Scientist: The target is the Lachnospiraceae iron-sulfur cluster repair protein YtfE.

Target sequence: MITTEMINKLKAKIEKQEEAQKMTVEEIIDDIIKSHHEKERRAMDAILEKIKEYESKKKVVDDEKLMGIFGTFRRMSVELARHFEKEEYEVFPIMKAGENSQDLFMKISELEDEHGKTEGYIADITKDSEFFSYKEKDKKLMGIYEKMKALFVDISEHEGKEDGVLFPKFEV

Starting minibinder: MDESEERIEEFREFARDILKEFADRSRKDYRAALSYIQIFISALFYAADSDNEAAFALLEVLLEIRRRYRERLRRRR

Computed backbone of the complex, before any changes:
């Protein structure tokens, strides 16, 4: 059942997005770095450490599905960290300087492609974990899944700000 | 079970309304459509636990719709 609570959470998220539409380029970039990039880096590091701890106590290599889930997360984490560096050191400074050029439009297109790849990894993990229920009696694994869900929520909000607020401020 | 079937049908009707809104927006602005899809996905990760199969079903649908719109955005570039 779609509950009143779910509808209210959705309305609150829409209102946050609409509030972000009023922010300047500098304000939304600073918000993205502070509210999303920093948290997502920490979350990825924490999840990778929990995966290492889990693997030290279990023979994950005997479980192809779980090995695939953890492998996909590792790959996603490397690529997302590189994506944050490109944004912070290469693209965001150009945006803050007020440049609106074909070179910037090409860089935005690359960032949007990278969003799609991250989204693909998230979708694969979500499906392969059977919506975070595969081996649900394993409480340590369920703890890892909970951290992944929180990260994926933040990534969706993060990409929504970039795709829906920041990038549209620059003409294509 | 009647309660489960009612919950699933209510969720389907909500999903139809939202997908219609996405379809209307996507004909004009893929970034706006992606932004709304991301909002729904983020809300559903919170709601998609083991006792809400309808939310899981919608999340799977929205993940696939997001993939399709990301691909459309790429092709138009």
């Amino acid at each position: 059942m779609i509950t009143t609570e779910m509808i209210n959470k959705l309305k609150a998220k829409i209102e946050k997005q609409e509030e972000a539409q009023k922010m300047t380029v500098e304000e939304i970039i600073d918000d993205i770095i502070k509210s999303h990039h920093e948290k997502e880096r920490r979350a990825m590091d924490a999840i990778l450490e929990k995966i290492k701890e889990y693997e030290s106590k279990k023979k994950v290599v005997d479980d192809e599905k779980l090995m695939g889930i953890f492998g996909t997360f590792r790959r996603m984490s490397v690529e997302l960290a590189r994506h944050f560096e490109k944004e912070e050191y290469e693209v965001f400074p150009i945006m803050k300087a007020g440049e609106n050029s074909q070179d910037l439009f090409m860089k935005i297109s690359e960032l949007e492609d990278e969003h799609g790849k991250t989204e693909g990894y998230i979708a694969d993990i979500t499906k392969d974990s059977e919506f975070f229920s595969y081996k649900e009696k394993d409480k340590k694994l369920m703890g890892i899944y909970e951290k992944m869900k929180a990260l994926f929520v933040d990534i969706s909000e993060h990409e929504g700000k970039e795709d829906g607020v920041l990038f549209p401020k620059f003409e294509v | 079970m009647d309660e489960s079937e009612e919950r699933i049908e209510e969720f389907r009707e909500f999903a139809r309304d939202i997908l219609k809104e996405f379809a209307d927006r996507s004909r004009k602005d893929y970034r706006a459509a992606l932004s709304y899809i991301q909002i729904f996905i983020s809300a559903l990760f919170y709601a998609a636990d083991s006792d809400n199969e309808a939310a899981f079903a919608l999340l799977e649908v929205l993940l696939e719709i997001r993939r399709r719109y990301r691909e459309r955005l790429r092709r138009r570039r």

All structures and binding outcomes here are computed, not measured.

Binder N52 sits in a loop, without steady target contact. Any binding penalty from N52I?

Colleague: Yes, a large predicted penalty. The variant cannot be placed reliably on the target. Contacts don't explain this, though asparagine may support a turn that isoleucine suits poorly.

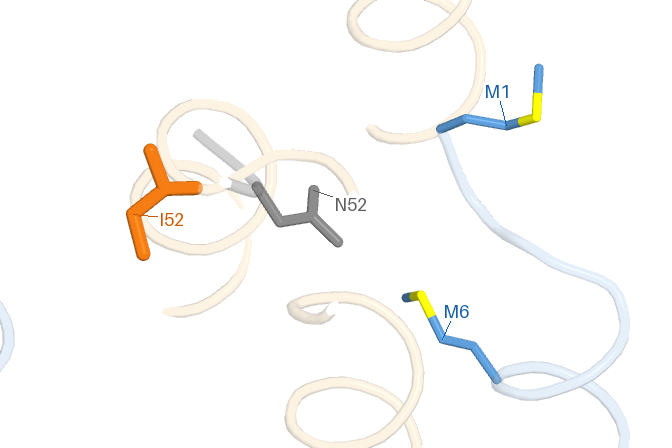
N52I overlaid on the parent's pose near target M1 and M6, with the old side chain gray, the new orange and target residues blue. Here and below, any dashes link polar atoms that lie close in one sampled model; the description keeps to bonds found in a majority of the models.

Scientist: Binder R70, on helix 3, forms salt bridges with target E119, E159 and D163, and the terminal R77 with target E112. Would R70Y+R77T be a stronger or weaker candidate?

Colleague: Much weaker, it seems, with no dependable binding arrangement. Both swaps remove positive charge facing an acidic surface, so either could be responsible.

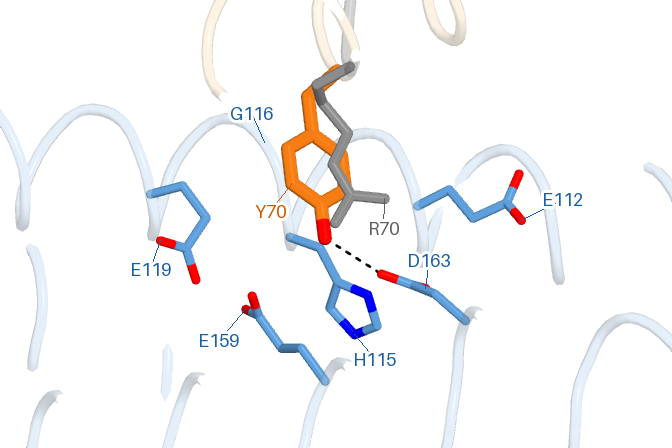
R70Y with target E119, E159 and D163.

Scientist: On helix 3, binder F56 rests against target F131, while R66 pairs with target E119 and hydrogen-bonds to S156. Predict the outcome of F56Y+R66A.

Colleague: Complex formation is predicted to be disfavoured, and the binder's placement is uncertain. Alanine gives up the reach to target E119, and tyrosine adds a hydroxyl to a nonpolar contact. Their effects can't be separated.

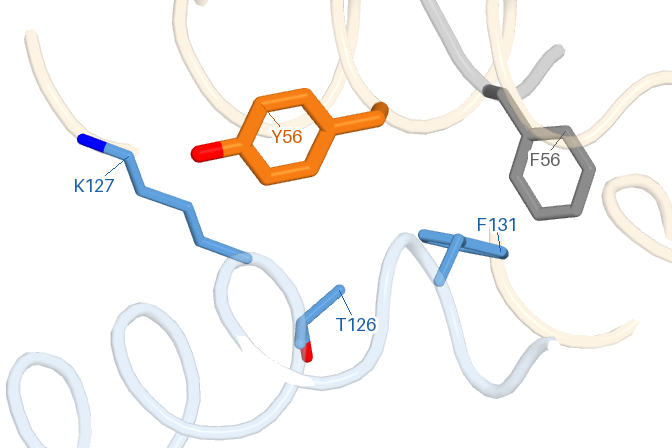
F56Y with target T126, K127 and F131.

Scientist: Binder A43, on helix 2, touches target K13. Is A43L likely to strengthen binding?

Colleague: Yes, likely, and this design becomes the parent. Leucine reaches target M6 and L10, probably covering a hydrophobic patch that alanine is too short to fill.

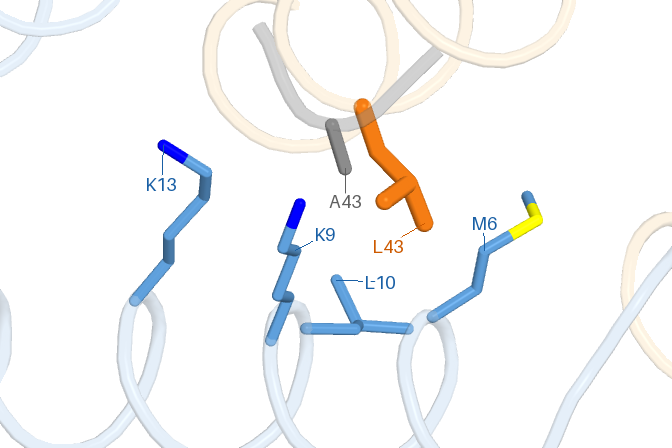
A43L with target M6, K9, L10 and K13.

Scientist: Binder I39, on helix 2, nestles against target K13, I14 and Q17. R77 pairs with target E112 and D113. What's the verdict on I39K+R77K?

Colleague: Unfavourable, with much weaker predicted binding and no convincing complex. Lysine at 39 would put a charge beside target I14 and the already positive K13. At 77 it keeps the charge but offers fewer hydrogen bonds. Either might hurt.

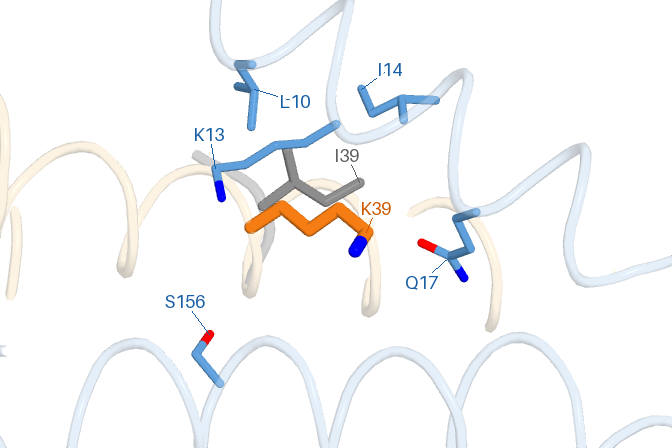
I39K with target K13, I14 and Q17.

Scientist: Binder F11, on helix 1, contacts target I2. How would F11W change the interaction?

Colleague: It likely wouldn't, so the parent stays. Tryptophan touches target I2 and M6, suggesting room for a larger ring but little reward for it.

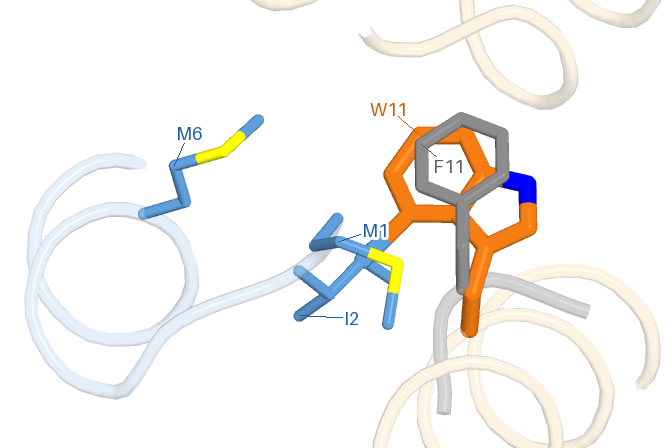
F11W with target M1, I2 and M6.

Scientist: Binder Y46, on helix 2, lies against target V153, and A55, on helix 3, has no consistent partner. Any binding penalty from Y46D+A55L?

Colleague: None; it's a predicted bonus, and both swaps enter the parent. D46 keeps the contact with target V153, and L55 reaches target M6. Binder S42 and the A48 backbone gain hydrogen bonds to target K13 and K149, respectively. Added hydrophobic contact may help, as may an acid near target K9 and K13, but neither swap is isolated.

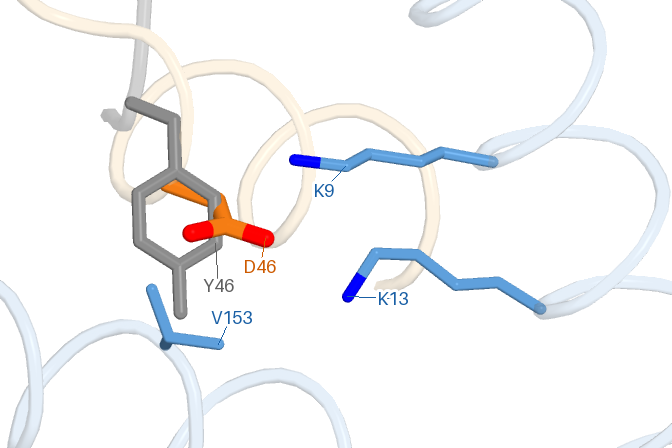
Y46D with target K9, K13 and V153.

Scientist: Binder F45, on helix 2, sits among target I122, T126, F132 and F152. Would F45Y be a stronger or weaker candidate?

Colleague: Neither; it seems equivalent, and we keep phenylalanine. Tyrosine retains those contacts and hydrogen-bonds to target T126. That bond may only repay the cost of taking the hydroxyl out of water.

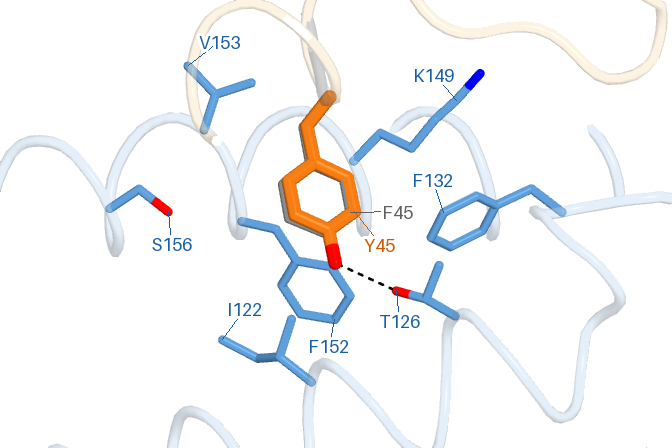
F45Y with target I122, T126, F132 and F152.

Scientist: Binder A47, on helix 2, touches target M6. R66 lies along target E119 and hydrogen-bonds to S156. Predict the outcome of A47I+R66Q.

Colleague: Complex formation is predicted to be favoured, making this the parent. I47 stays on target M6, and Q66 stays on E119 without the S156 bond. Binder E10 also engages target M1 and I2. Isoleucine may cover the methionine better, though the credit could belong to either swap.

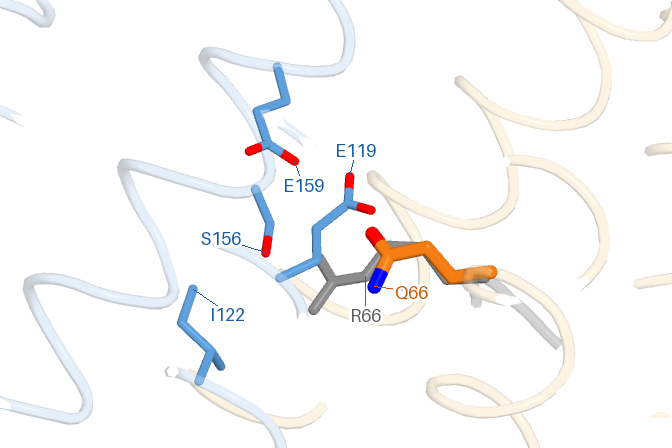
R66Q with target E119, I122, S156 and E159.

Scientist: In this parent, binder F45 contacts target I122, F132, F152 and V153. Is F45V likely to strengthen binding?

Colleague: No, it probably weakens it greatly. Valine touches only target K149 and V153. Since tyrosine was tolerated, this pocket seems to need a large ring that reaches the target's phenylalanines.

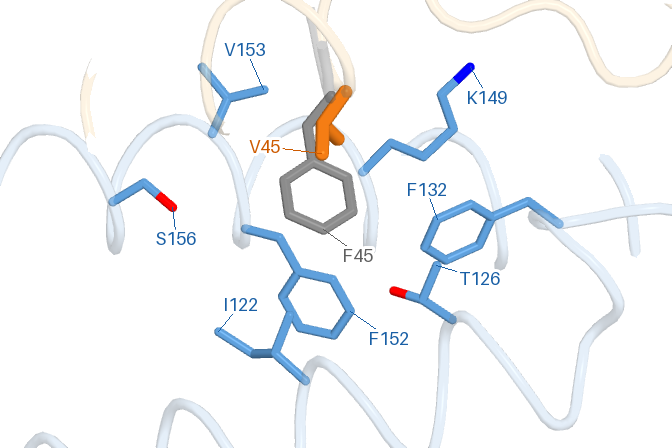
F45V with target I122, F132, K149, F152 and V153.

Scientist: Binder I39 still meets target K13, I14 and Q17, while loop residue D51 has no regular contact. What's the verdict on I39L+D51P?

Colleague: Unfavourable, with weaker predicted binding. Leucine keeps those partners and adds target E157, and proline stays clear of the target. However, binder E10 loses target M1 and I2. Proline may distort the loop, or leucine may fit less snugly.

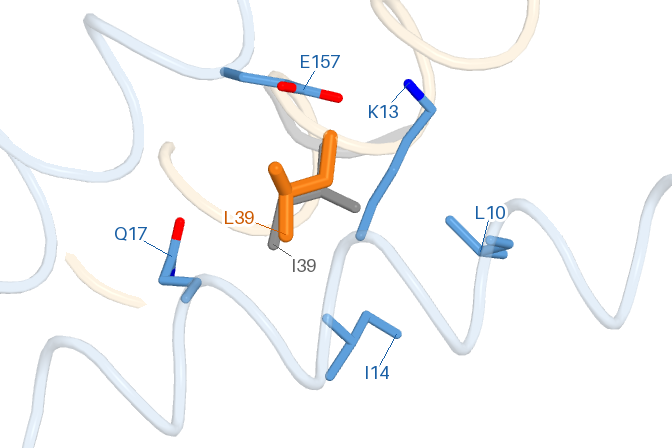
I39L with target K13, I14, Q17 and E157.

Scientist: Binder F11 covers target M1, I2 and M6. Q38, on helix 2, hydrogen-bonds to target E119, E159, D163 and the G160 backbone. How would F11L+Q38H change the interaction?

Colleague: It likely wouldn't, and the parent stands. L11 keeps only target I2. H38 rests on target E159 and G160 and hydrogen-bonds to D163. Both positions seem tolerant despite the lost contacts, unless the swaps offset each other.

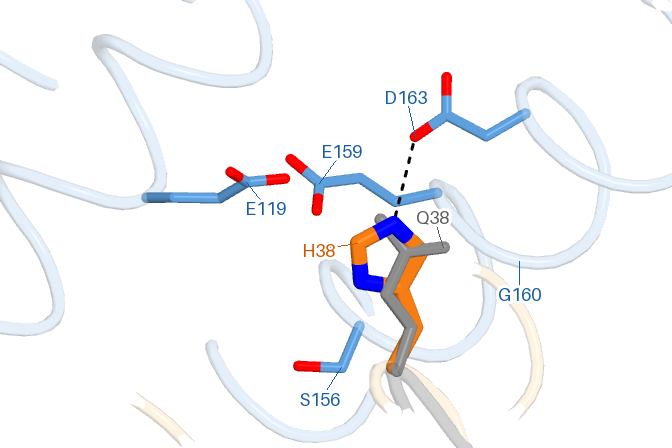
Q38H with target E119, E159, G160 and D163.

Scientist: Binder Q66 touches target E119. R77 pairs with target E112 and D113 and hydrogen-bonds to the S109 backbone. Any binding penalty from Q66Y+R77K?

Colleague: Yes, a heavy predicted one. K77 keeps the bridge to target E112 but loses D113 and the backbone bond. Y66 spreads onto target G116, and binder Q38 loses its bond to target E119. Tyrosine may crowd that area, or lysine may be unable to match arginine's forked tip.

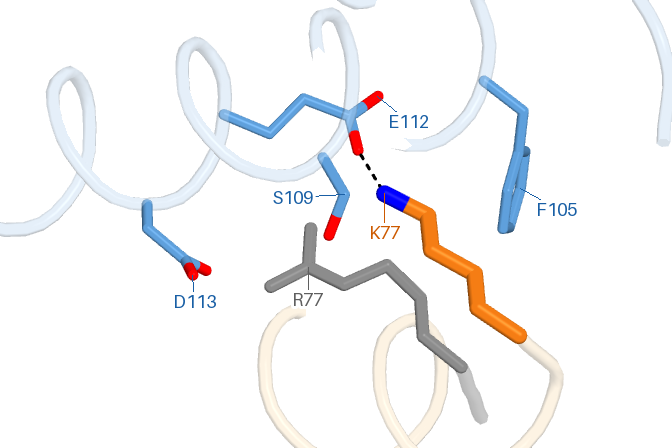
R77K with target S109, E112 and D113.

Scientist: Binder D46 now forms salt bridges with target K9 and K13 and touches V153. L63, on helix 3, meets target A123. Would D46E+L63M be a stronger or weaker candidate?

Colleague: Neither; it seems equivalent, so the parent is unchanged. E46 keeps both bridges while leaving target V153, and M63 still meets target A123. Preserving charge at one site and hydrophobicity at the other appears sufficient.

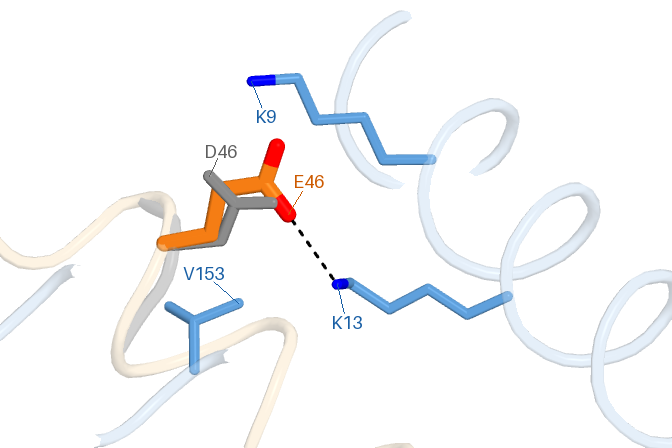
D46E with target K9, K13 and V153.

Scientist: Binder R31, on helix 2, pairs with target E112 and E171 and leans on P168. I47 touches target M6. Predict the outcome of R31I+I47H.

Colleague: Complex formation is predicted to be strongly disfavoured. I31 keeps target P168 but loses both salt bridges. H47 brings a polar ring against target M6 and K9, and binder E10 lets go of target M1 and I2. Lost charge pairing and poorer hydrophobic packing are both plausible causes.

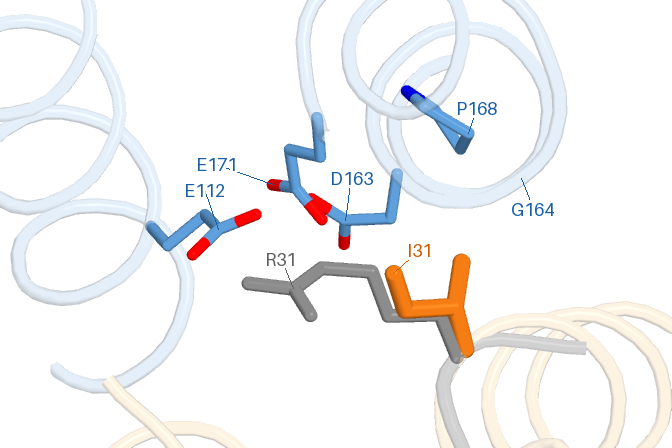
R31I with target E112, P168 and E171.

Scientist: On helix 2, binder S35 hydrogen-bonds to target Q17 and sits against G160, while L43 contacts target K9, L10 and K13. Is S35F+L43N likely to strengthen binding?

Colleague: No, it probably weakens it sharply. F35 touches target Q17, E18, G160 and G164 but loses the hydrogen bond, and may be too bulky there. N43 puts a polar amide against target L10 and K13, perhaps undoing leucine's benefit.

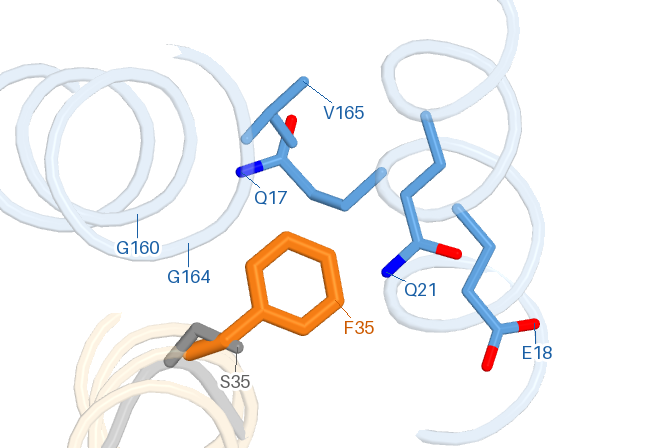
S35F with target Q17, E18, G160 and G164.

Scientist: Which design is best overall?

Colleague: The parent carrying A43L+Y46D+A47I+A55L+R66Q, predicted to bind far better than the start. In its model, binder L55 rests on target F131.

Final sequence: MDESEERIEEFREFARDILKEFADRSRKDYRAALSYIQIFISLLFDIADSDNEALFALLEVLLEIQRRYRERLRRRR

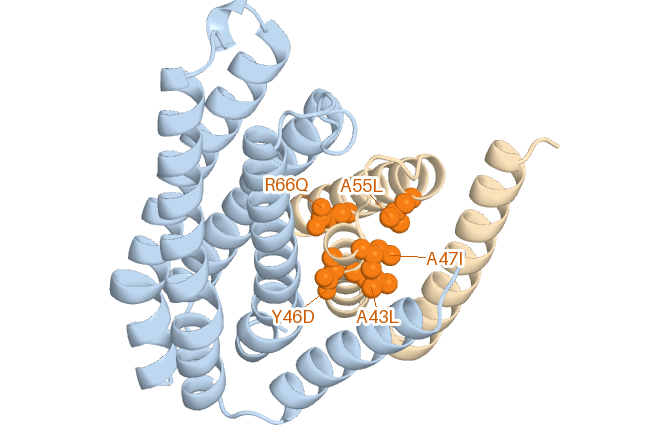
The final complex, with the target pale blue, the binder pale orange and side chains differing from the start as orange spheres.

Scientist: What does this target want from a binder?

Colleague: The predictions favour a hydrophobic middle flanked by matching charges. The clearest evidence is for leucine at binder 43, near target L10, and an aromatic ring at 45, against target F132 and F152.

Combined swaps give less certain support for isoleucine at binder 39 and 47, leucine at 55, a small polar residue at 35 and glutamine at 66. They also favour an acid at 46 facing target K9 and K13, and arginines at 31, 70 and 77 facing the target's acids. Positions 11, 38 and 63 seem to accept similar side chains.

Avoid shrinking the ring at binder 45 or putting isoleucine at loop position 52. Be wary of removing those arginines, adding bulk at 35, or making 39, 43 or 47 polar.